# Redesigning a nanobody against a DUF2203 protein

The target is a DUF2203 domain-containing protein from Actinomycetes.

Target sequence: MGLFTLPEARHELDRLRPVLAEIVALRADAAELSAALATGESTGLGGLPEFKAAQARLDDLMSTVQATGAELKGFAPLLVDFPSELDGVPVLLCWLEGDTGLDWYHRADLGFAGRRRLP

Starting nanobody, numbered sequentially along the chain: QVKLEESGGGSVQTGGSLRLTCAASGRTSSLALMGWFRQAPGKEREFVSGISWKDGSTGYADSVKGRFTISRDNAKNTVDLQMNSLKPEDTAIYYCAALRYGFGVVIEESFHYWGQGTQVTVSS

Predicted complex (target, then binder):
């Protein structure tokens, strides 16, 4: 039996929306901080302590997503897969950063290239 | 949740070769990049080489280009550093390191996991 039904996955995605939004915001902060640290330039976001704090918070937020049973398959852009089964076929219900809802899937054996819209 | 163990260090003469291996265990499917750093006595730790966990693309510090080759074995979850034409200035503790998620420019502080290090000594 798959780990999620479609309603369960949609419910989890809705609960995770603020978590995913914070990941996106912190990802941008961490990218700016690391670029500044690499060149010795300054940024209004701070320096190494702020980078470490963003890194730790990102780790916590990503752990929260994974604790639901969802799989993080991509991080820039975010790609979140929910293991499921449709008509006896193993699938991944997939959310890509920017999707308004959980409306796509692909067969587990085909990967993202097999992505289709849910009926 | 990821453990890194280095092996293959030791002593060689100038011009010799060594092969270092880093074995990763635990939740290795979450790794994005593995690599090697080194620290010589009295110096800051410096990047040596890295390899993308997903696509196998590689990078090297200028001081080792043409002499060192990094490779990954997907079946064994290992990364090797083949070090040829060794010089006394390559003497250092070599550390395996890995990161889970890269966001932008990768710096030493981006790496989440570190091995305990292995000594490489190159004598005249």
């Amino acid at each position: 039996m798959g780990l999620f039904t479609l309603p369960e996955a949609r419910h989890e995605l809705d609960r995770l929306r603020p978590v995913l939004a914070e990941i996106v915001a912190l990802r941008a902060d961490a990218a700016e901080l690391s670029a500044a640290l690499a060149t010795g330039e300054s940024t209004g976001l701070g320096g190494l302590p702020e980078f470490k704090a963003a890194q730790a918070r990102l780790d916590d937020l990503m752990s929260t997503v994974q604790a639901t049973g969802a799989e993080l398959k991509g991080f820039a852009p975010l790609l979140v897969d929910f293991p499921s089964e449709l008509d006896g076929v193993p699938v991944l219900l997939c959310w890509l950063e920017g999707d308004t809802g959980l409306d796509w899937y692909h067969r587990a054996d085909l990967g993202f290239a097999g992505r289709r819209r849910l009926p | 949740q990821v453990k890194l163990e280095e092996s293959g260090g030791g002593s060689v003469q100038t011009g010799g070769s060594l092969r270092l291996t880093c074995a990763a265990s635990g939740r290795t499917s979450s790794l994005a990049l593995m690599g090697w750093f080194r620290q010589a006595p009295g110096k800051e730790r410096e990047f040596v080489s890295g390899i993308s966990w997903k696509d196998g693309s590689t990078g090297y510090a200028d001081s080792v280009k043409g002499r060192f080759t990094i490779s990954r074995d997907n079946a064994k979850n290992t990364v090797d550093l083949q070090m040829n034409s060794l010089k006394p200035e390559d003497t250092a503790i070599y550390y395996c390191a890995a990161l889970r998620y890269g966001f932008g420019v990768v710096i030493e502080e981006s790496f989440h996991y570190w091995g305990q290090g292995t000594q490489v000594t190159v004598s005249s």

Every structure and every verdict on binding here comes from computation, with no experimental measurement behind it.

Mutant 1. Y101→F/F103→L alters two aromatic residues in the binder's CDR3 loop. Y101 rests against the target's M62 and F75, while F103 touches those residues along with R27 and L58. The pair is expected to reduce affinity, so the starting design remains the running best. F101 adds target L58 to its contacts, L103 lies against target A30 and F75 with a backbone hydrogen bond to S34, and binder R100 gains a hydrogen bond to target Q66. These gains may not repay the loss of a hydroxyl at 101 and a ring at 103, though the two effects cannot be separated.

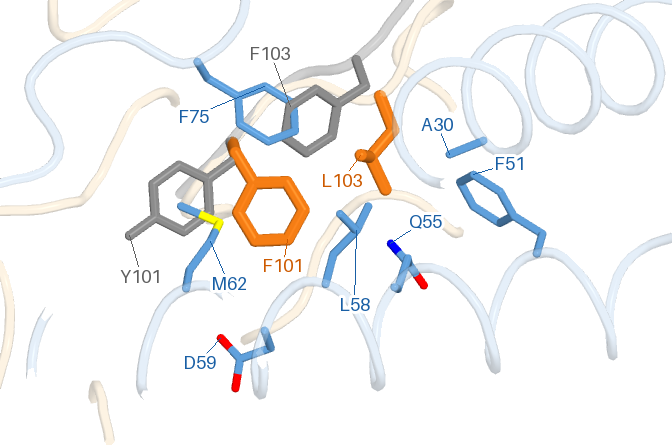
Y101→F/F103→L, with old side chains in gray, new ones in orange, and target residues including A30, L58, M62 and F75 in blue. Only one of the repeated predictions is pictured each time, with dashes for its possible hydrogen bonds; a bond that most other predictions lack is treated as absent in the text.

Mutant 2. S57→G removes a small CDR2 side chain that has no lasting contact with the target. Predicted affinity is essentially unchanged, and the change is not carried forward. Glycine does not engage the target either, which suggests that this serine contributes little to the interface.

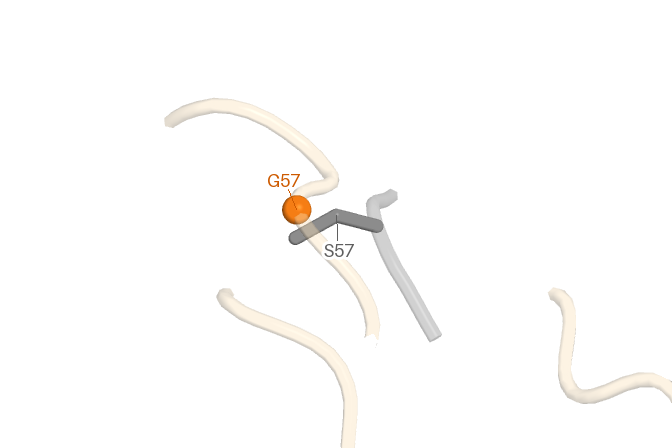
The binder's S57→G, with no target residue near enough to draw.

Mutant 3. M34→V/R100→K combines a change in CDR1, where M34 makes no steady target contact, with one in CDR3, where R100 only grazes the target's D59. The mutant is superior by the score and becomes the running best. K100 forms a salt bridge with D59, while V34 stays out of the interface. Backbone hydrogen bonds from binder V105 to target S34 and from binder E109 to target Q55 disappear. Lysine may suit the space beside the acidic D59 better than arginine does, although an indirect contribution from V34 is also possible.

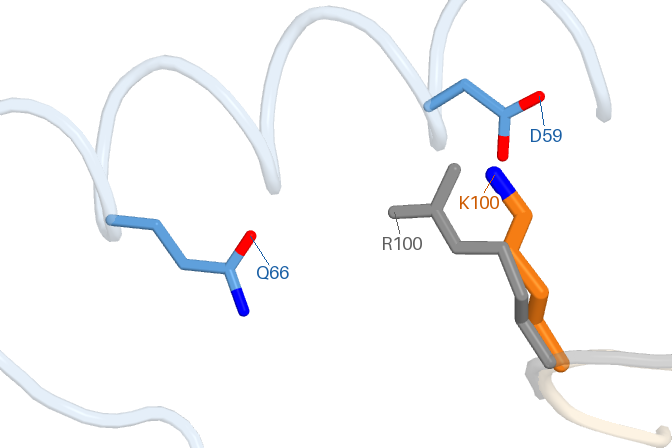
R100→K beside the target's D59 and Q66.

Mutant 4. F103→L/E109→F takes a ring from one CDR3 position and puts one at another. In the running best, F103 sits among the target's R27, A30, A31, F51, L58 and F75, and E109 leans on target L48 and F51 with a backbone hydrogen bond to K52. This combination is inferior by the score and is set aside. L103 picks up target S34 but no longer reaches R27 or L58. F109 keeps the glutamate's contacts and adds a backbone hydrogen bond to target Q55. Elsewhere, binder V105 gains target S34 and A38, while binder Y101 loses its hydrogen bonds to target D59 and the Q55 backbone. Leucine may fill the phenylalanine's site less well, but either change could be responsible.

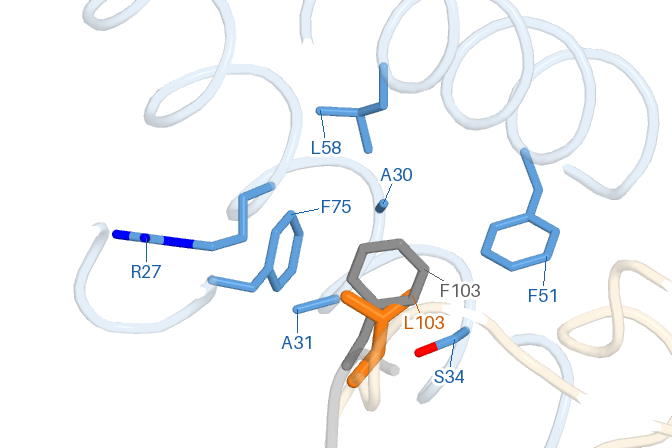
F103→L among the target's R27, A30, A31, S34, F51, L58 and F75.

Mutant 5. F103→W/E109→W puts tryptophan at the same two positions, replacing the ring that lies between target A30, L58 and F75 and the glutamate beside target L48 and F51. The changes are expected to reduce affinity sharply, and the running best stands. The binder can no longer be placed reliably on the target, so there are no new contacts to read. The bulky indole rings may be too large for one site or both.

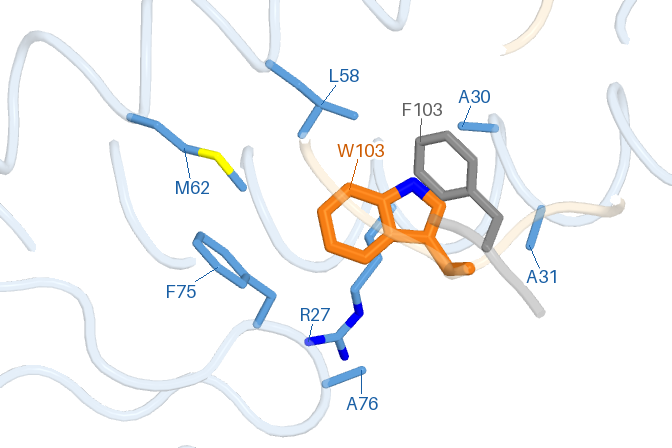
F103→W with nearby target residues, including R27, A30, L58, M62 and F75.

Mutant 6. S52→G/H112→D changes a CDR2 serine with no stable target contact and a CDR3 histidine that brushes the target's Q55 and D59. Together they are expected to enhance affinity, and both join the running best. G52 remains out of contact, D112 only skims Q55, and binder Y101 loses its hydrogen bond to the backbone of that glutamine. The contacts do not explain the gain, and neither change can be credited alone.

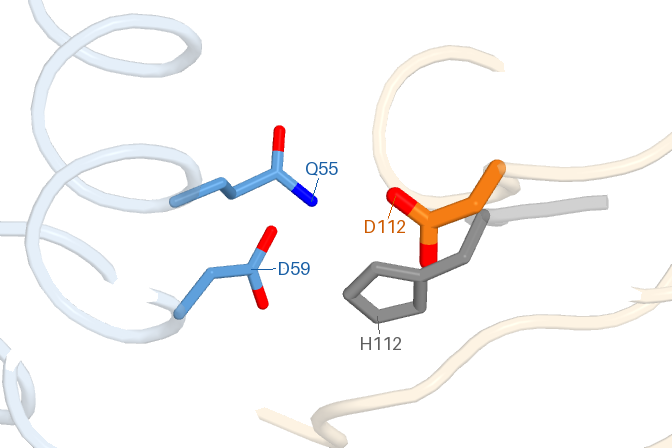
H112→D near the target's Q55 and D59.

Mutant 7. K100→D/E109→D places aspartate at two binder positions. K100 holds the salt bridge to target D59, and E109 lies along target L48 and F51 with its backbone hydrogen bond to K52. By the score the result is far inferior, and it is discarded. No trustworthy arrangement of the complex emerges. Reversing the charge at 100 probably turns attraction to D59 into repulsion, and the shorter side chain at 109 may also bring its charge too close to a nonpolar surface.

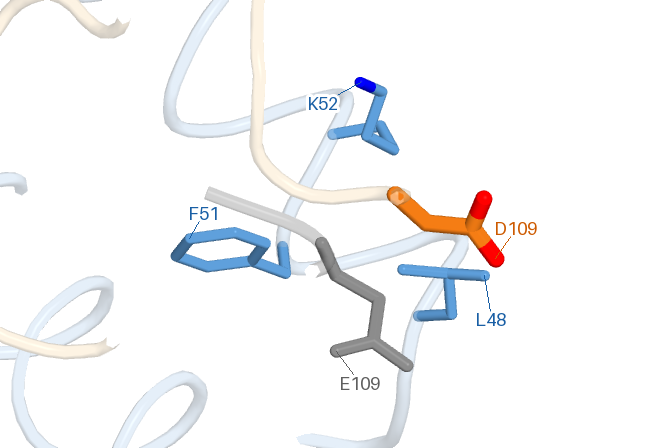
E109→D alongside the target's L48, F51 and K52.

Mutant 8. K100→R returns the original arginine to the binder, in place of the lysine paired with target D59. A large reduction in affinity is expected, so lysine stays. R100 also forms a salt bridge with D59, which means the contacts alone do not account for the gap. Arginine's broad, flat guanidinium group may fit here less comfortably than lysine's compact amine. Because this change is made alone, it supports the idea that lysine contributes to the gain in mutant 3.

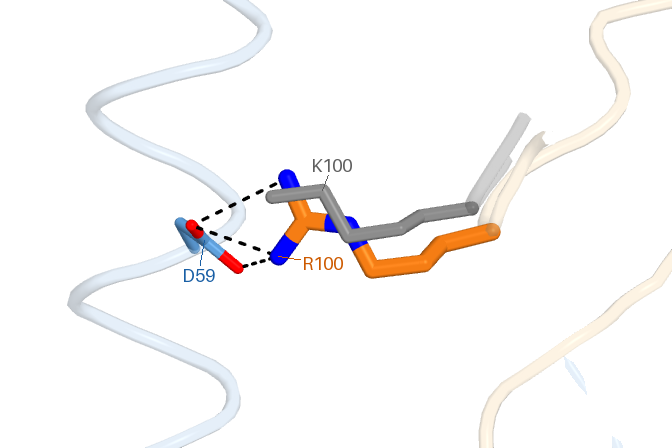
K100→R next to the target's D59.

Mutant 9. V105→T/F111→Y introduces a hydroxyl at each of two CDR3 positions. V105 touches the target's A35, whereas F111 has no persistent partner on the target. The mutant is markedly inferior by the score, and neither change is kept. T105 and Y111 both lack steady target contact, and packing is lost elsewhere along the loop: binder Y101, F103 and I107 part from target M62, L58 and F51, respectively. One or both polar groups may disturb how CDR3 sits, which would explain losses so far from the changes themselves.

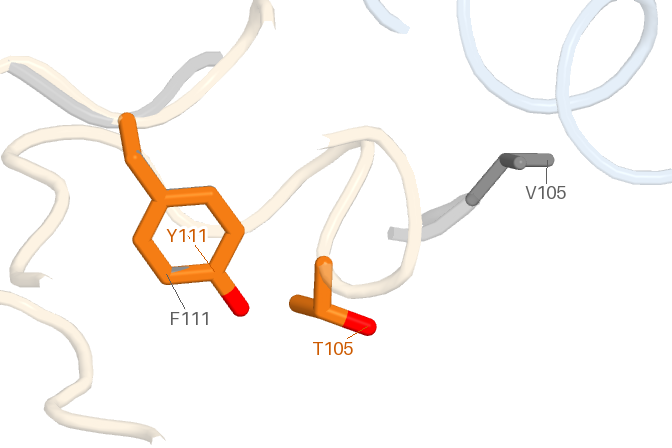
V105→T/F111→Y, with the old binder overlaid on the new pose and no target residue close enough to draw.

Mutant 10. Y101→N swaps a large aromatic side chain for a small amide. The binder's tyrosine covers target L58, D59, M62 and F75 and makes a hydrogen bond to D59. This change is expected to reduce affinity greatly, leaving the running best as it is. The modelled binder finds no dependable position on the target. Asparagine can form hydrogen bonds, but it probably lacks the reach and nonpolar area to cover this largely hydrophobic patch.

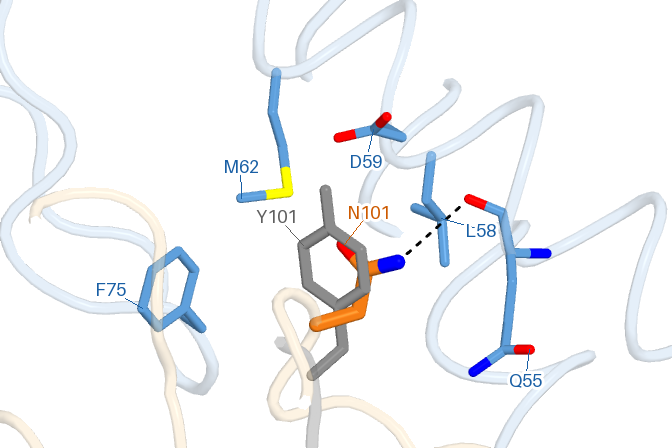
Y101→N with the target's Q55, L58, D59, M62 and F75.

Mutant 11. Y101→W/F103→L enlarges one binder ring and removes the other. Y101 occupies the patch around target D59 and M62, and F103 spans from target R27, A30 and A31 to F51, L58 and F75. The pair proves far inferior by the score and is dropped. W101 retains a hydrogen bond to D59 and touches target M62, L72 and F75. L103 meets target A30, F51, Q55 and F75 and makes a backbone hydrogen bond to S34, which binder V105 now touches too. Neither new side chain reaches target L58, hinting at a poorer fit in the middle of the site. Leucine at 103 also features in mutants 1 and 4, but each time with a second change, so its own cost is uncertain.

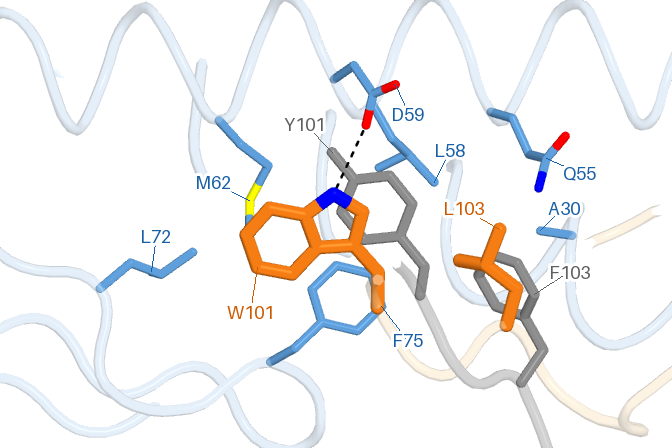
Y101→W/F103→L amid target residues including A30, L58, D59, M62, L72 and F75.

Mutant 12. G102→F adds a ring between the binder's Y101 and F103, where glycine makes only glancing contact with target F75. The change is expected to enhance affinity, and this mutant takes over as the running best. F102 itself still only grazes F75, while binder V105 trades contact with target A35 for S34. Direct packing by the new ring therefore offers little explanation. One possibility is that replacing a flexible glycine steadies the loop in a shape that suits its neighbors.

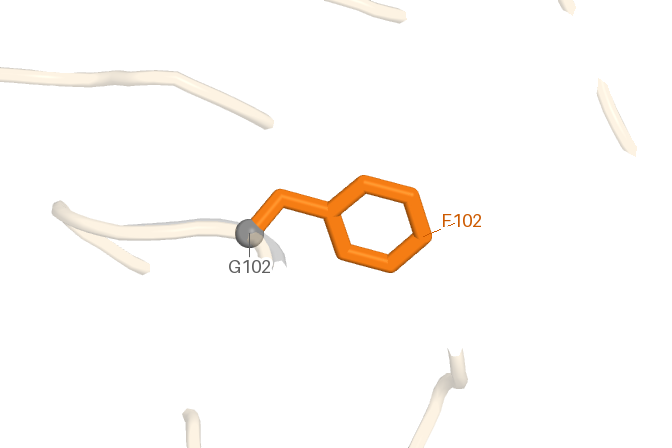
The binder's G102→F, with no target residue within drawing distance.

Mutant 13. Y101→L puts a branched nonpolar side chain in place of the binder's tyrosine, which rests on target L58, D59, M62 and F75 and hydrogen bonds to both the side chain and backbone of D59. It is inferior by the score, so tyrosine is retained. L101 preserves the contacts with L58, M62 and F75 but loses those with D59. The setback is milder than asparagine's against the earlier running best. This suggests that hydrophobic coverage does part of tyrosine's job, with its ring shape and hydroxyl supplying the rest.

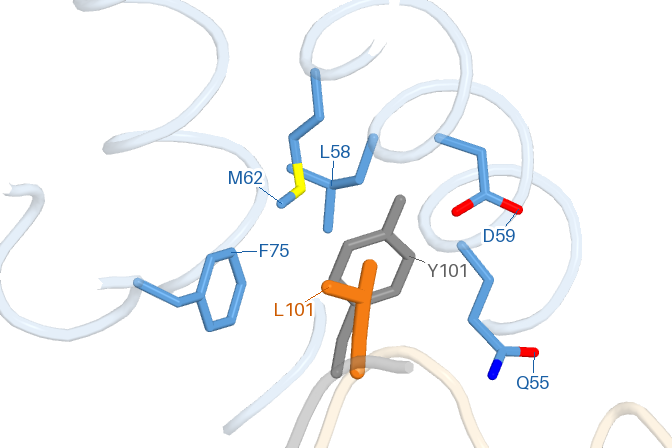
Y101→L facing the target's Q55, L58, D59, M62 and F75.

Mutant 14. I107→A/D112→G trims two CDR3 side chains. I107 nestles among the target's S34, L37, A38 and F51, and D112 lightly touches target Q55. The trimming is expected to reduce affinity and is not adopted. A107 keeps S34 and A38 but falls short of L37 and F51, and G112 has no steady target contact. Binder V105 and E109 pick up target A35 and L37, respectively. Lost hydrophobic packing at 107 is a likely cause, though removing the aspartate may matter as well.

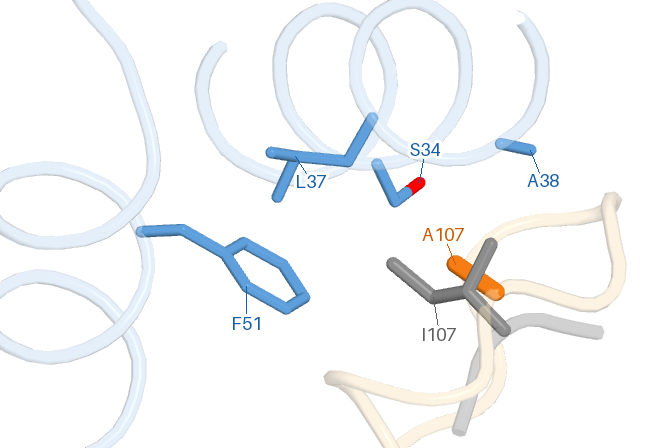
I107→A against the target's S34, L37, A38 and F51.

Mutant 15. Y101→G/I107→V deletes the binder side chain that covers target L58, D59, M62 and F75, and shortens the one lodged among target S34, L37, A38 and F51. The score puts this mutant down as far inferior, and the running best holds. The binder shifts on the target, leaving G101 in faint contact with target Q55 and V107 with target L37. Binder F102 moves onto target L58 and F75 and forms a backbone hydrogen bond to Q55, while binder F103 loses L58. F102 seems to take over some of the vacated surface without making up for what the two changes remove.

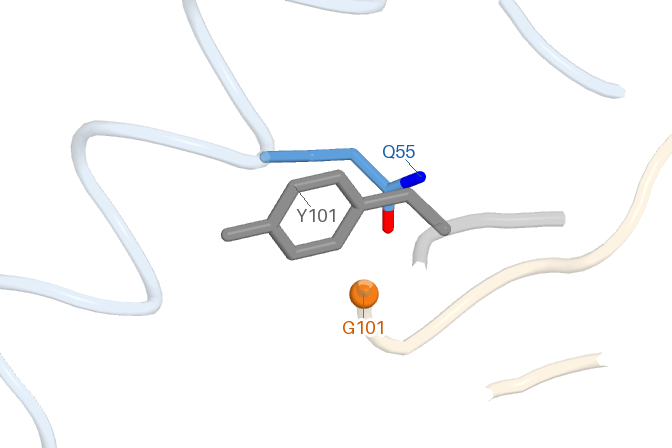
Y101→G near the target's Q55, with the old binder overlaid on the new pose.

The best design overall is mutant 12, which carries M34→V/S52→G/R100→K/G102→F/H112→D. It is far superior to the start by the score, and its interface is predicted with confidence.

Final sequence: QVKLEESGGGSVQTGGSLRLTCAASGRTSSLALVGWFRQAPGKEREFVSGIGWKDGSTGYADSVKGRFTISRDNAKNTVDLQMNSLKPEDTAIYYCAALKYFFGVVIEESFDYWGQGTQVTVSS

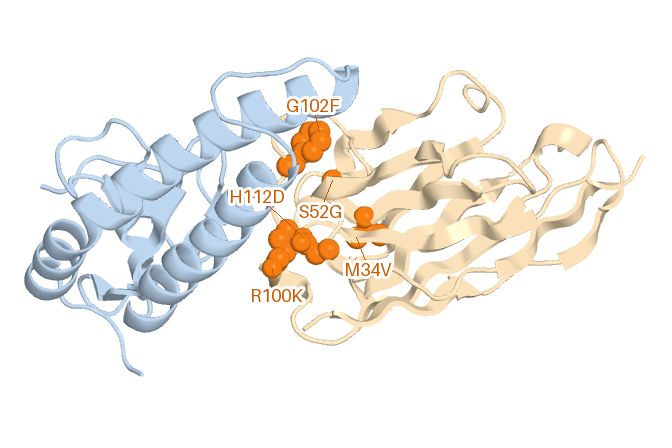
The whole final complex, with the target in pale blue, the binder in pale orange and the side chains that differ from the start as orange spheres.

Against this target, the predictions favor a CDR3 loop that spreads nonpolar side chains over a mostly helical surface and offers polar partners to the target's D59. Binder position 100 does best with lysine, whose salt bridge to D59 arginine can copy without matching the predicted affinity. Position 101 favors tyrosine, which covers target L58, M62 and F75 while hydrogen bonding to D59. Phenylalanine appears to suit position 103, between the target helix bearing R27, A30 and A31 and the side chains of F51, L58 and F75, although its alternatives are only tested alongside other changes.

Further along the loop, the favored design has valine at 105 against target S34 and isoleucine at 107 reaching target L37 and F51. Binder E109 rests on target L48 with a backbone hydrogen bond to K52, and binder S110 touches target F51. Phenylalanine is preferred to glycine at 102 despite making little direct contact.

The predictions argue against replacing the binder's K100 or shrinking Y101. With less certainty about the individual culprits, they also disfavor aspartates at 100 and 109, tryptophans at 103 and 109, leucine at 103, added hydroxyls at 105 and 111, and a shorter side chain at 107.